# Mutating a nanobody against a Sneathiella protein

The target is a twin-arginine translocation signal domain-containing protein from Sneathiella.

Target sequence: MDKRTFLKTIAALPAVAIPTAAVAGDNDRLIAAMVAEHARLSDWAGSPDCQTDDDLTAAMEAANNATATLHEIPADSLAGVREKVRWLRRPENFNNGCLGGCDVLTSIFEDVERLG

Starting nanobody (the binder, numbered sequentially): QVQLVESGGGLVQAGGSLRLSCTASGRTSGTSFEAWFRQAPGKEREFLATVFFRGGPIYYMDSVKGRFTISRDKGKNTVYLQMDSLKPEDTAVYYCTATEGPRSGKSYWGQGTQVTVSS

This is the structural model for those sequences.
């Protein structure tokens, strides 16, 4: 993917399809959308199509921004918790998910305790 | 504990604009983000946009991207929804919500404000 096509693709992102496999609430759908966007950008950034340091930096900043507030959103059900876990299990987040106080991991614990 | 009051709804012609306001009062310190939803008669409630109190990306549904803008005035405890290029299919009751973080998970809803877009 060349730079112009990449930029057009990012700017034209469609609404993320809502997963139907679990009982998803409004917050679960938002969580899933944020996690999917992070995954899309991070996967592109690690691909052969990402050819310059400037493109890599822009994609990783966008990926980080996509989930910057993930820890602030309460999951409505286990479906939302699973999406936060999917995010945390990604290699780029796994060890770094605890850097800065493990905010997403803490939010997962809070969700589980609340949902109970 | 949190009370939300929406205003700014009304009747407008297609292609027109409205600005909705949502003012929060009460114990707002636990709120993590505010959002706008809408519900047309006989349809499911539809998420529109969110804004986070600590900052971060703003999320819009595709159907309103480029036409609607959410913003927040921190000093007035007010969230706005600027709606431009309105279409008849935007006719709905618009709800403001406030949601606390994962520890409590509580959500608060306003009573809603009617927006009617005539052709």
């Amino acid at each position: 993917m060349d730079k112009r096509t990449f930029l057009k693709t990012i700017a034209a992102l469609p609404a993320v399809a809502i997963p139907t496999a679990a009982v998803a609430g409004d917050n679960d759908r938002l969580i899933a959308a944020m996690v999917a966007e992070h995954a899309r950008l991070s996967d592109w950034a690690g691909s052969p199509d990402c050819q310059t340091d400037d493109d890599l930096t822009a994609a990783m900043e966008a990926a980080n921004n996509a989930t910057a507030t993930l820890h602030e959103i309460p999951a409505d059900s286990l479906a939302g918790v699973r999406e936060k876990v999917r995010w945390l299990r990604r290699p780029e987040n796994f060890n770094n998910g605890c850097l800065g106080g493990c905010d997403v991991l803490t939010s997962i614990f809070e969700d589980v305790e609340r949902l109970g | 504990q949190v009370q939300l009051v929406e205003s700014g709804g009304g009747l407008v012609q297609a292609g027109g604009s409205l600005r909705l306001s949502c003012t929060a009062s009460g114990r707002t310190s636990g709120t993590s983000f505010e959002a706008w939803f809408r519900q047309a008669p006989g349809k499911e409630r539809e998420f529109l946009a969110t804004v986070f109190f600590r900052g971060g990306p703003i999320y819009y549904m595709d159907s309103v991207k480029g036409r609607f803008t959410i913003s927040r005035d921190k000093g007035k405890n007010t969230v706005y929804l600027q709606m431009d290029s309105l279409k008849p299919e935007d006719t709905a009751v618009y709800y403001c919500t406030a949601t606390e973080g994962p520890r409590s998970g509580k959500s608060y809803w306003g009573q809603g404000t009617q927006v009617t877009v005539s052709s």

All structures and binding outcomes here are predicted rather than measured.

## Ser32Arg

Problem: Classify the effect of Ser32Arg on predicted binding as increased, decreased or unchanged.

Solution: Increased. In CDR1, serine's hydrogen bonds to target Glu72 give way to arginine packing against it. Positive charge may suit this acidic neighbor, though no salt bridge appears. Binder Thr50 and Phe52 also gain contacts with target Leu30 and Met34, respectively. This variant becomes the baseline, which carries forward until beaten.

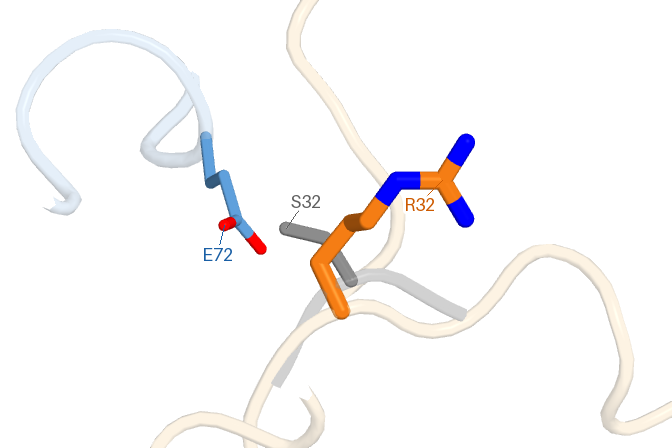
Ser32Arg beside Glu72, with the old side chain gray, the new one orange and the target blue. The close-ups each come from a single predicted structure, whose polar contacts are dashed; the text counts only contacts that most of the models share.

## Tyr59Val and Arg103Ile

Problem: Should I expect Tyr59Val with Arg103Ile to leave predicted binding intact, or change it?

Solution: Change it, for the worse. Tyr59 in CDR2 packs against target Leu30 and Met34 and hydrogen-bonds to Ala66's backbone; the shorter valine keeps only Leu30. In CDR3, isoleucine rests against target Glu110, which arginine only grazes, but offers no complementary charge. Either mutation could be responsible.

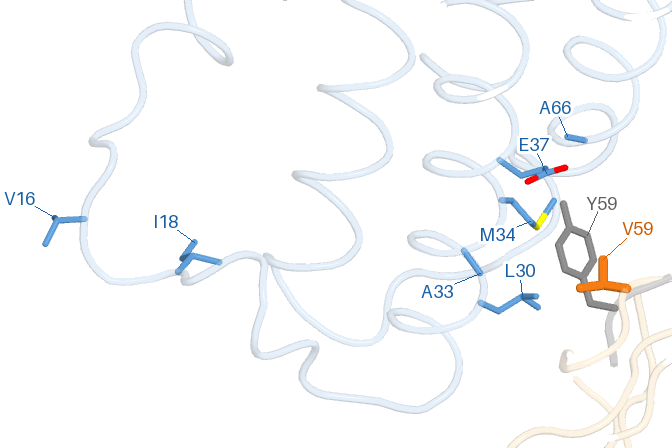
Tyr59Val near target Leu30, Met34 and Ala66.

## Gly56Ser

Problem: Does Gly56Ser improve complementarity at the modelled interface?

Solution: No, predicted binding is about the same. This CDR2 glycine brushes target Asn65 and Thr69. Serine hydrogen-bonds to Asn65, but binder Phe52 loses its packing on target Glu72, perhaps offsetting the gain.

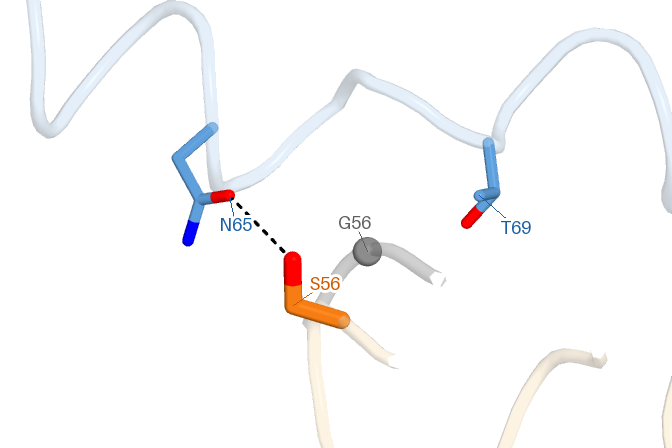
Gly56Ser with target Asn65 and Thr69.

## Phe52Ser and Gly105Tyr

Problem: What would you expect from applying Phe52Ser and Gly105Tyr?

Solution: Expect much weaker binding, with no reliable modelled pose. Serine removes the CDR2 ring lying against target Met34, Thr69, Glu72 and Ile73. Tyrosine adds bulk in CDR3, where glycine skims target Pro74 and Arg114. Both changes could hurt.

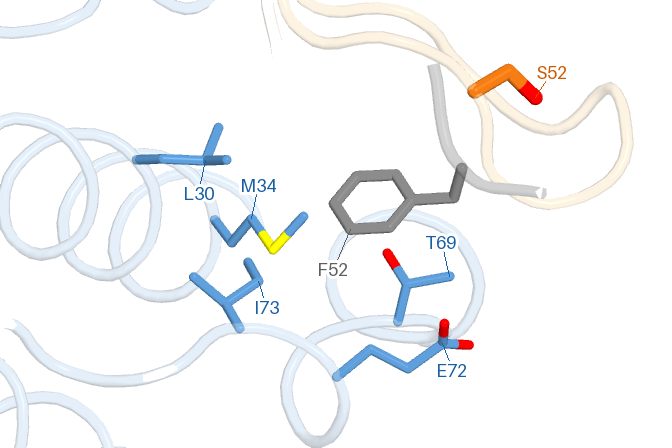
Phe52Ser overlaid on the baseline pose, near target Met34, Thr69, Glu72 and Ile73.

## Phe33Trp and Arg54Lys

Problem: Do Phe33Trp and Arg54Lys sacrifice predicted binding strength?

Solution: Yes, a great deal. In CDR1, tryptophan keeps phenylalanine's contacts with target Ile73 and Pro74, adds Asn27, Leu30 and Glu72, and hydrogen-bonds to Glu72's backbone. CDR2 position 54 just brushes Glu72 either way. However, binder Thr50, Phe52 and Pro102 lose contacts, so the larger ring may displace its neighbors, though its effect is not isolated.

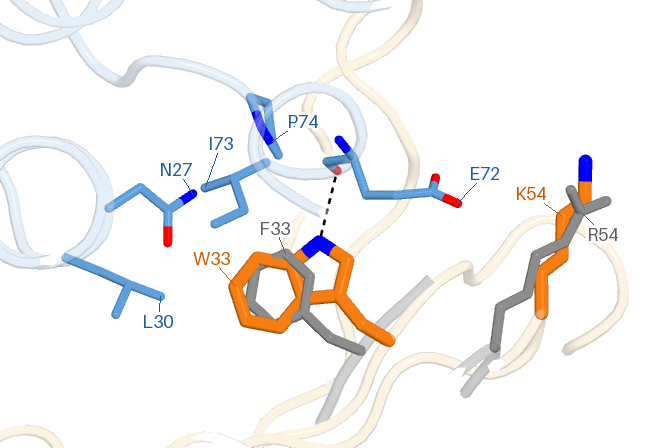
Phe33Trp and Arg54Lys with target Asn27, Leu30, Glu72, Ile73 and Pro74.

## Thr99Ile

Problem: Sort Thr99Ile by prediction: stronger binder, weaker binder or no change.

Solution: Weaker binder. Both side chains pack against target Pro74 from CDR3, but binder Phe52 loses target Met34. Isoleucine's extra bulk may shift the fit.

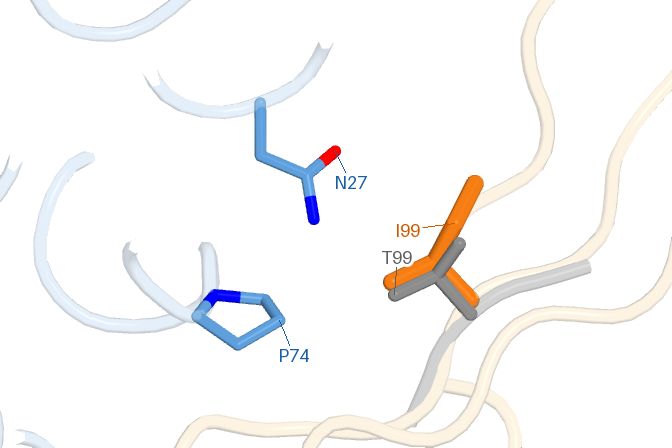
Thr99Ile with target Asn27 and Pro74.

## Phe52Gln and Tyr59Ala

Problem: Is predicted binding increased, decreased or unchanged by Phe52Gln with Tyr59Ala?

Solution: Greatly decreased. In CDR2, glutamine retains only target Thr69, and alanine loses all of tyrosine's steady contacts. Removing both rings probably leaves target Leu30, Met34 and Ile73 poorly covered. Binder Asp62 also approaches the like-charged target Glu37.

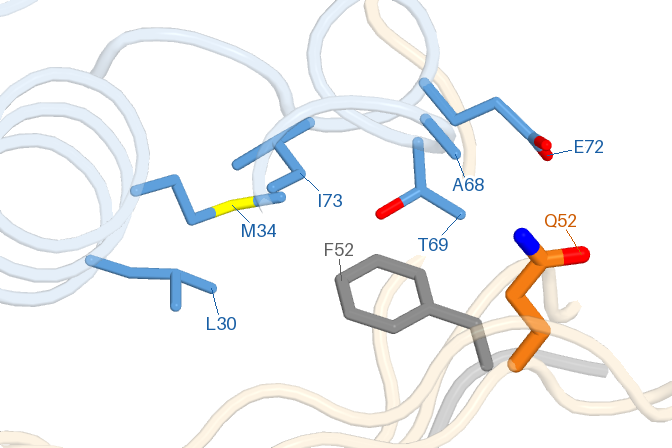
Phe52Gln near target Met34, Thr69, Glu72 and Ile73.

## Gly101Leu and Pro102Trp

Problem: Should Gly101Leu with Pro102Trp leave predicted binding intact, or change it?

Solution: Change it, much for the worse; no dependable pose emerges. In the baseline's CDR3, Gly101 skims target Glu72 and Pro74. Pro102 nestles against target Glu72, Ile73, Pro74 and Ser107, with a backbone hydrogen bond to Arg114. Larger residues may not fit this close approach.

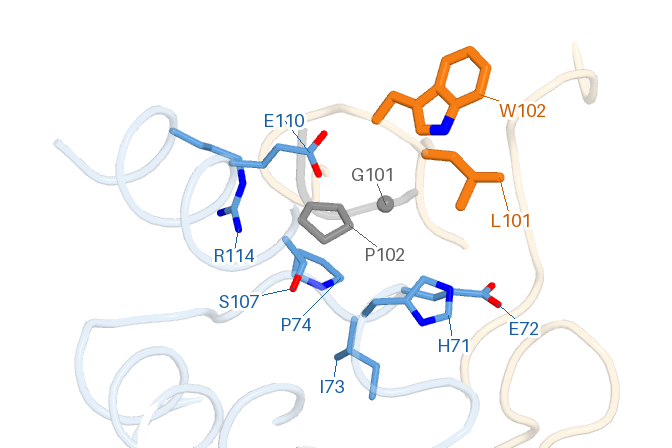
Gly101Leu and Pro102Trp overlaid on the baseline pose, near target Glu72, Ile73, Pro74 and Arg114.

## Gly101Val and Pro102Leu

Problem: Do Gly101Val and Pro102Leu improve the modelled fit?

Solution: No, predicted binding worsens sharply, again without a trustworthy pose. These smaller replacements still sacrifice glycine's flexibility and proline's rigid ring, which together may shape CDR3 against target Glu72 through Pro74.

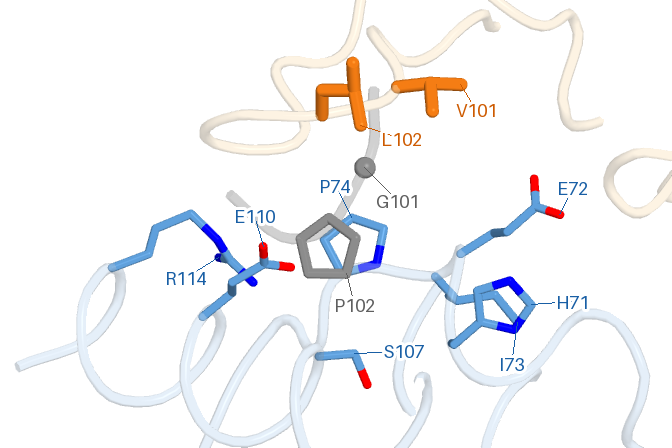
Gly101Val and Pro102Leu overlaid on the baseline pose, near target Glu72, Ile73, Pro74 and Arg114.

## Phe53Leu and Ser107Thr

Problem: What would you expect from Phe53Leu with Ser107Thr in the binder?

Solution: Expect stronger binding, probably. Neither position 53 in CDR2 nor 107 in CDR3 steadily touches the target, before or after. The contacts do not explain the gain, and neither mutation can be credited alone. Both join Arg32 in the new baseline.

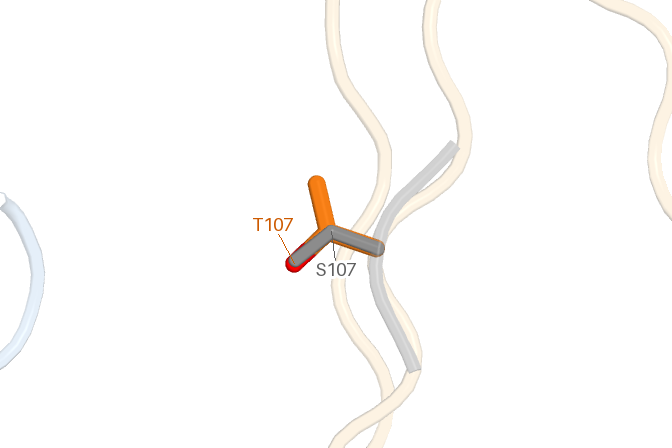
Binder Ser107Thr, with no target residue close enough to draw.

## Pro57Phe and Arg103Pro

Problem: Do Pro57Phe and Arg103Pro cost predicted binding strength?

Solution: Yes, heavily, and the pose becomes uncertain. Pro57 in CDR2 lightly touches target Met34 and the helix around Thr69, where phenylalanine might be crowded. Proline at 103 removes a positive charge near target Glu110 and constrains CDR3. Either could matter.

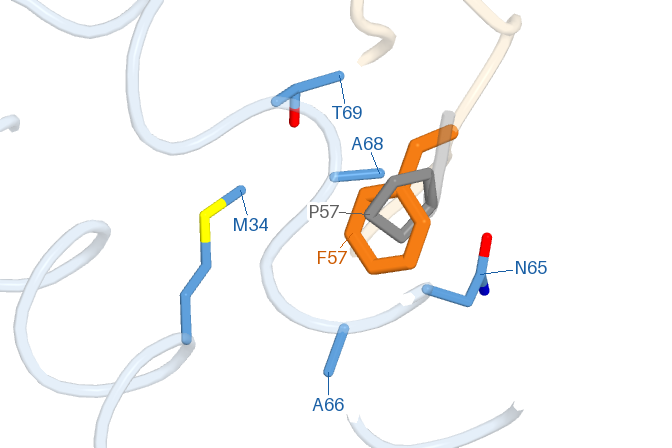
Pro57Phe overlaid on the baseline pose, near target Met34, Asn65 and Thr69.

## Arg103Lys

Problem: Is Arg103Lys predicted to give a stronger binder, a weaker binder or no change?

Solution: Essentially no change. Arginine grazes target Glu110 and Arg114, while lysine packs against Glu110. Keeping a flexible, positive side chain seems sufficient in this part of CDR3.

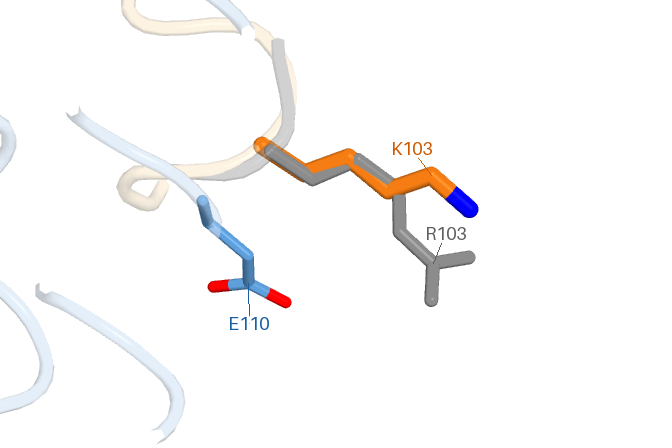
Arg103Lys beside target Glu110.

## Gly101Met

Problem: Classify predicted binding after Gly101Met as increased, decreased or unchanged.

Solution: Greatly decreased, with no convincing pose. Binder Pro102 is retained, so replacing this CDR3 glycine is enough by itself. There may be little room beside target Glu72 and Pro74.

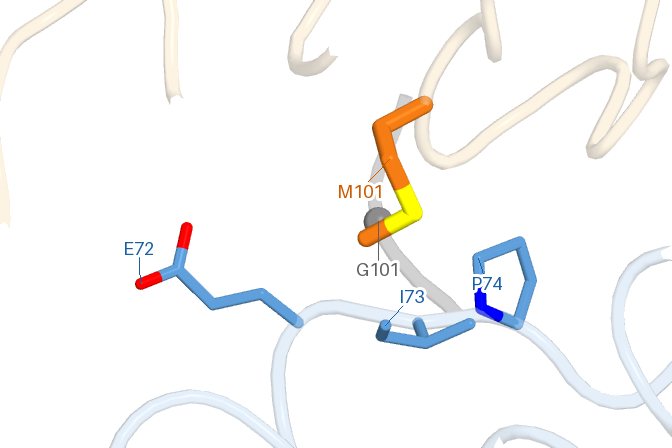
Gly101Met with target Glu72, Ile73 and Pro74.

## Pro57Asp

Problem: Should I expect Pro57Asp to preserve predicted binding, or change it?

Solution: Roughly preserve it. Aspartate packs against target Thr69, which proline only brushes. Binder Arg32 gains a salt bridge to target Glu72, while binder Tyr59 loses target Leu30 and hydrogen-bonds to Asn65's backbone. These shifts in and around CDR2 apparently balance.

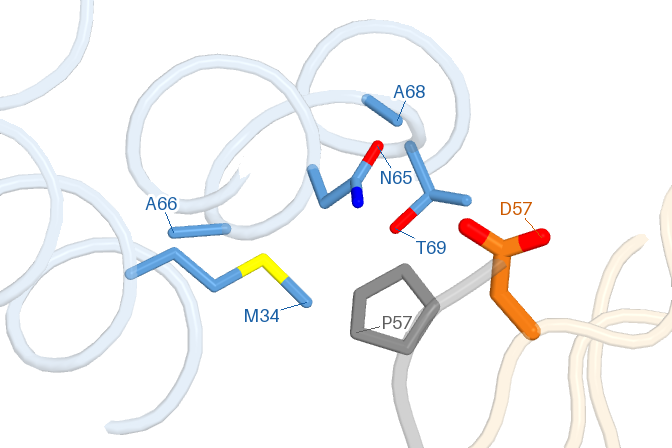
Pro57Asp near target Asn65, Ala66 and Thr69.

## Gly105Ser

Problem: Does Gly105Ser improve complementarity in the model?

Solution: No, predicted binding worsens greatly. Serine turns glancing CDR3 contacts into packing on target Pro74 and Arg114, plus a hydrogen bond to Arg114. Yet binder Phe33 loses target Pro74, and binder Pro102 loses target Ile73. Even a small side chain may unseat the loop.

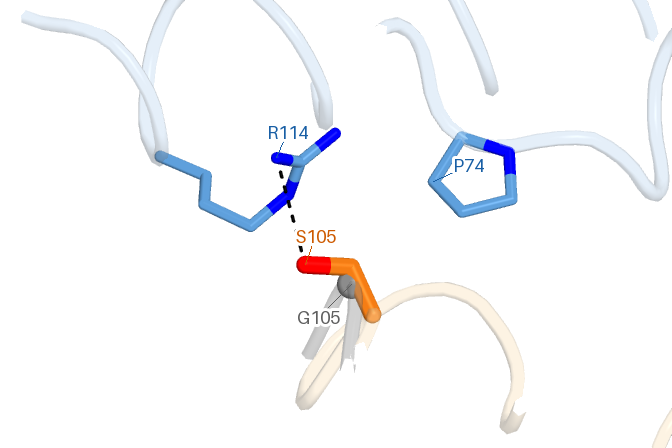
Gly105Ser with target Pro74 and Arg114.

## Gly105Arg

Problem: What would you expect from Gly105Arg?

Solution: Expect far weaker binding, with no settled pose predicted. Arginine would add bulk and positive charge beside target Arg114. Since neutral serine also fares badly, losing glycine is the likelier common cause.

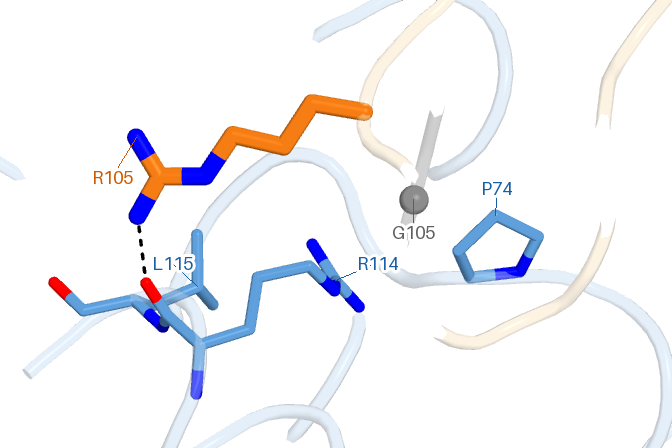
Gly105Arg near target Pro74, Arg114 and Leu115.

## Gly101Ala

Problem: Does Gly101Ala sacrifice predicted binding strength?

Solution: Yes, though less than methionine does. Alanine still brushes target Glu72 but no longer Pro74, and binder Thr50 loses target Leu30. Even a methyl group seems to disturb this part of CDR3.

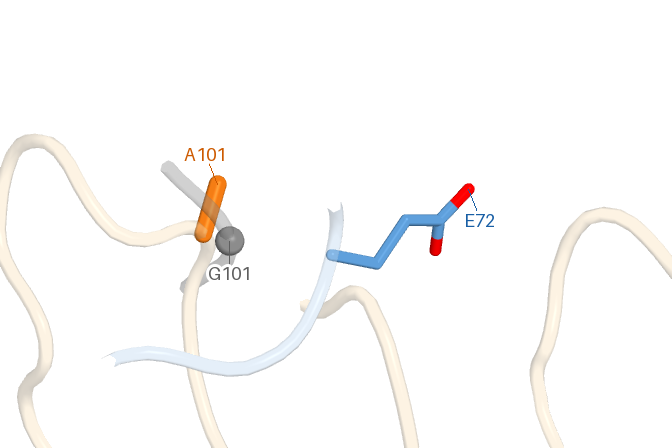
Gly101Ala beside target Glu72.

## Arg103Phe

Problem: Sort Arg103Phe by prediction: stronger binder, weaker binder or no change.

Solution: Much weaker binder. Phenylalanine grazes only target Arg114, abandoning Glu110, and binder Thr50 and Tyr59 both lose target Leu30. Given that lysine is tolerated, this CDR3 position probably prefers positive charge to a hydrophobic side chain.

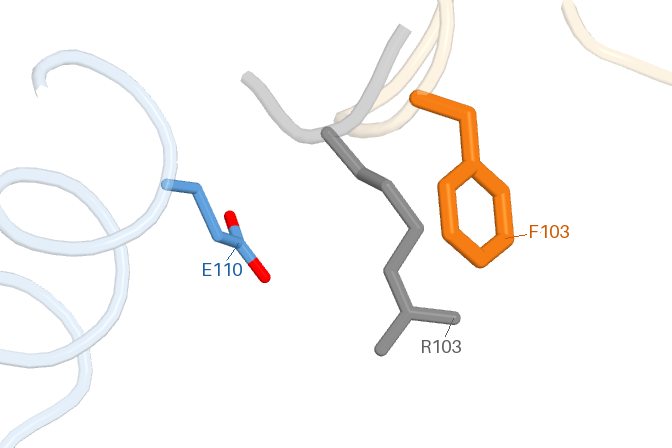
Arg103Phe near target Glu110.

## What this target wants

The best design carries Ser32Arg, Phe53Leu and Ser107Thr. It is predicted to bind far better than the start, with a confidently modelled interface.

Final sequence: QVQLVESGGGLVQAGGSLRLSCTASGRTSGTRFEAWFRQAPGKEREFLATVFLRGGPIYYMDSVKGRFTISRDKGKNTVYLQMDSLKPEDTAVYYCTATEGPRSGKTYWGQGTQVTVSS

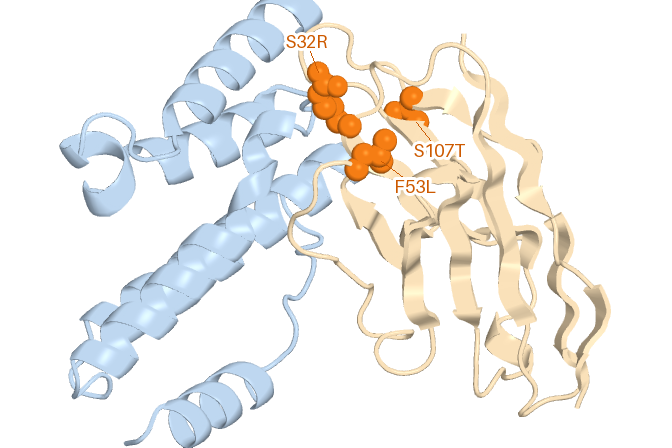
The final complex, with the target pale blue, the binder pale orange and the mutated side chains as orange spheres.

The predictions favor aromatic cover of the target's hydrophobic surface: binder Phe33 on Ile73 and Pro74, Phe52 on Met34 and Ile73, and Tyr59 on Val16, Leu30 and Met34. Binder Thr50 and Thr99 supply compact packing on target Leu30 and Pro74, while framework Phe37 and Phe47 meet target Asp26 and Ile18.

They also favor arginine at binder position 32 beside target Glu72, and arginine or lysine at 103 near target Glu110. CDR3 does best with glycines at 101 and 105 and with Pro102, whose backbone hydrogen-bonds to target Arg114. Binder positions 56 and 57 tolerate serine and aspartate, respectively.

The models argue against replacing those glycines, enlarging Thr99 or putting a hydrophobic residue at 103. Stripping the CDR2 rings or enlarging Phe33 also looks costly, although these are tried only in paired mutations. A new contact is no guarantee of better predicted binding when established packing is lost elsewhere.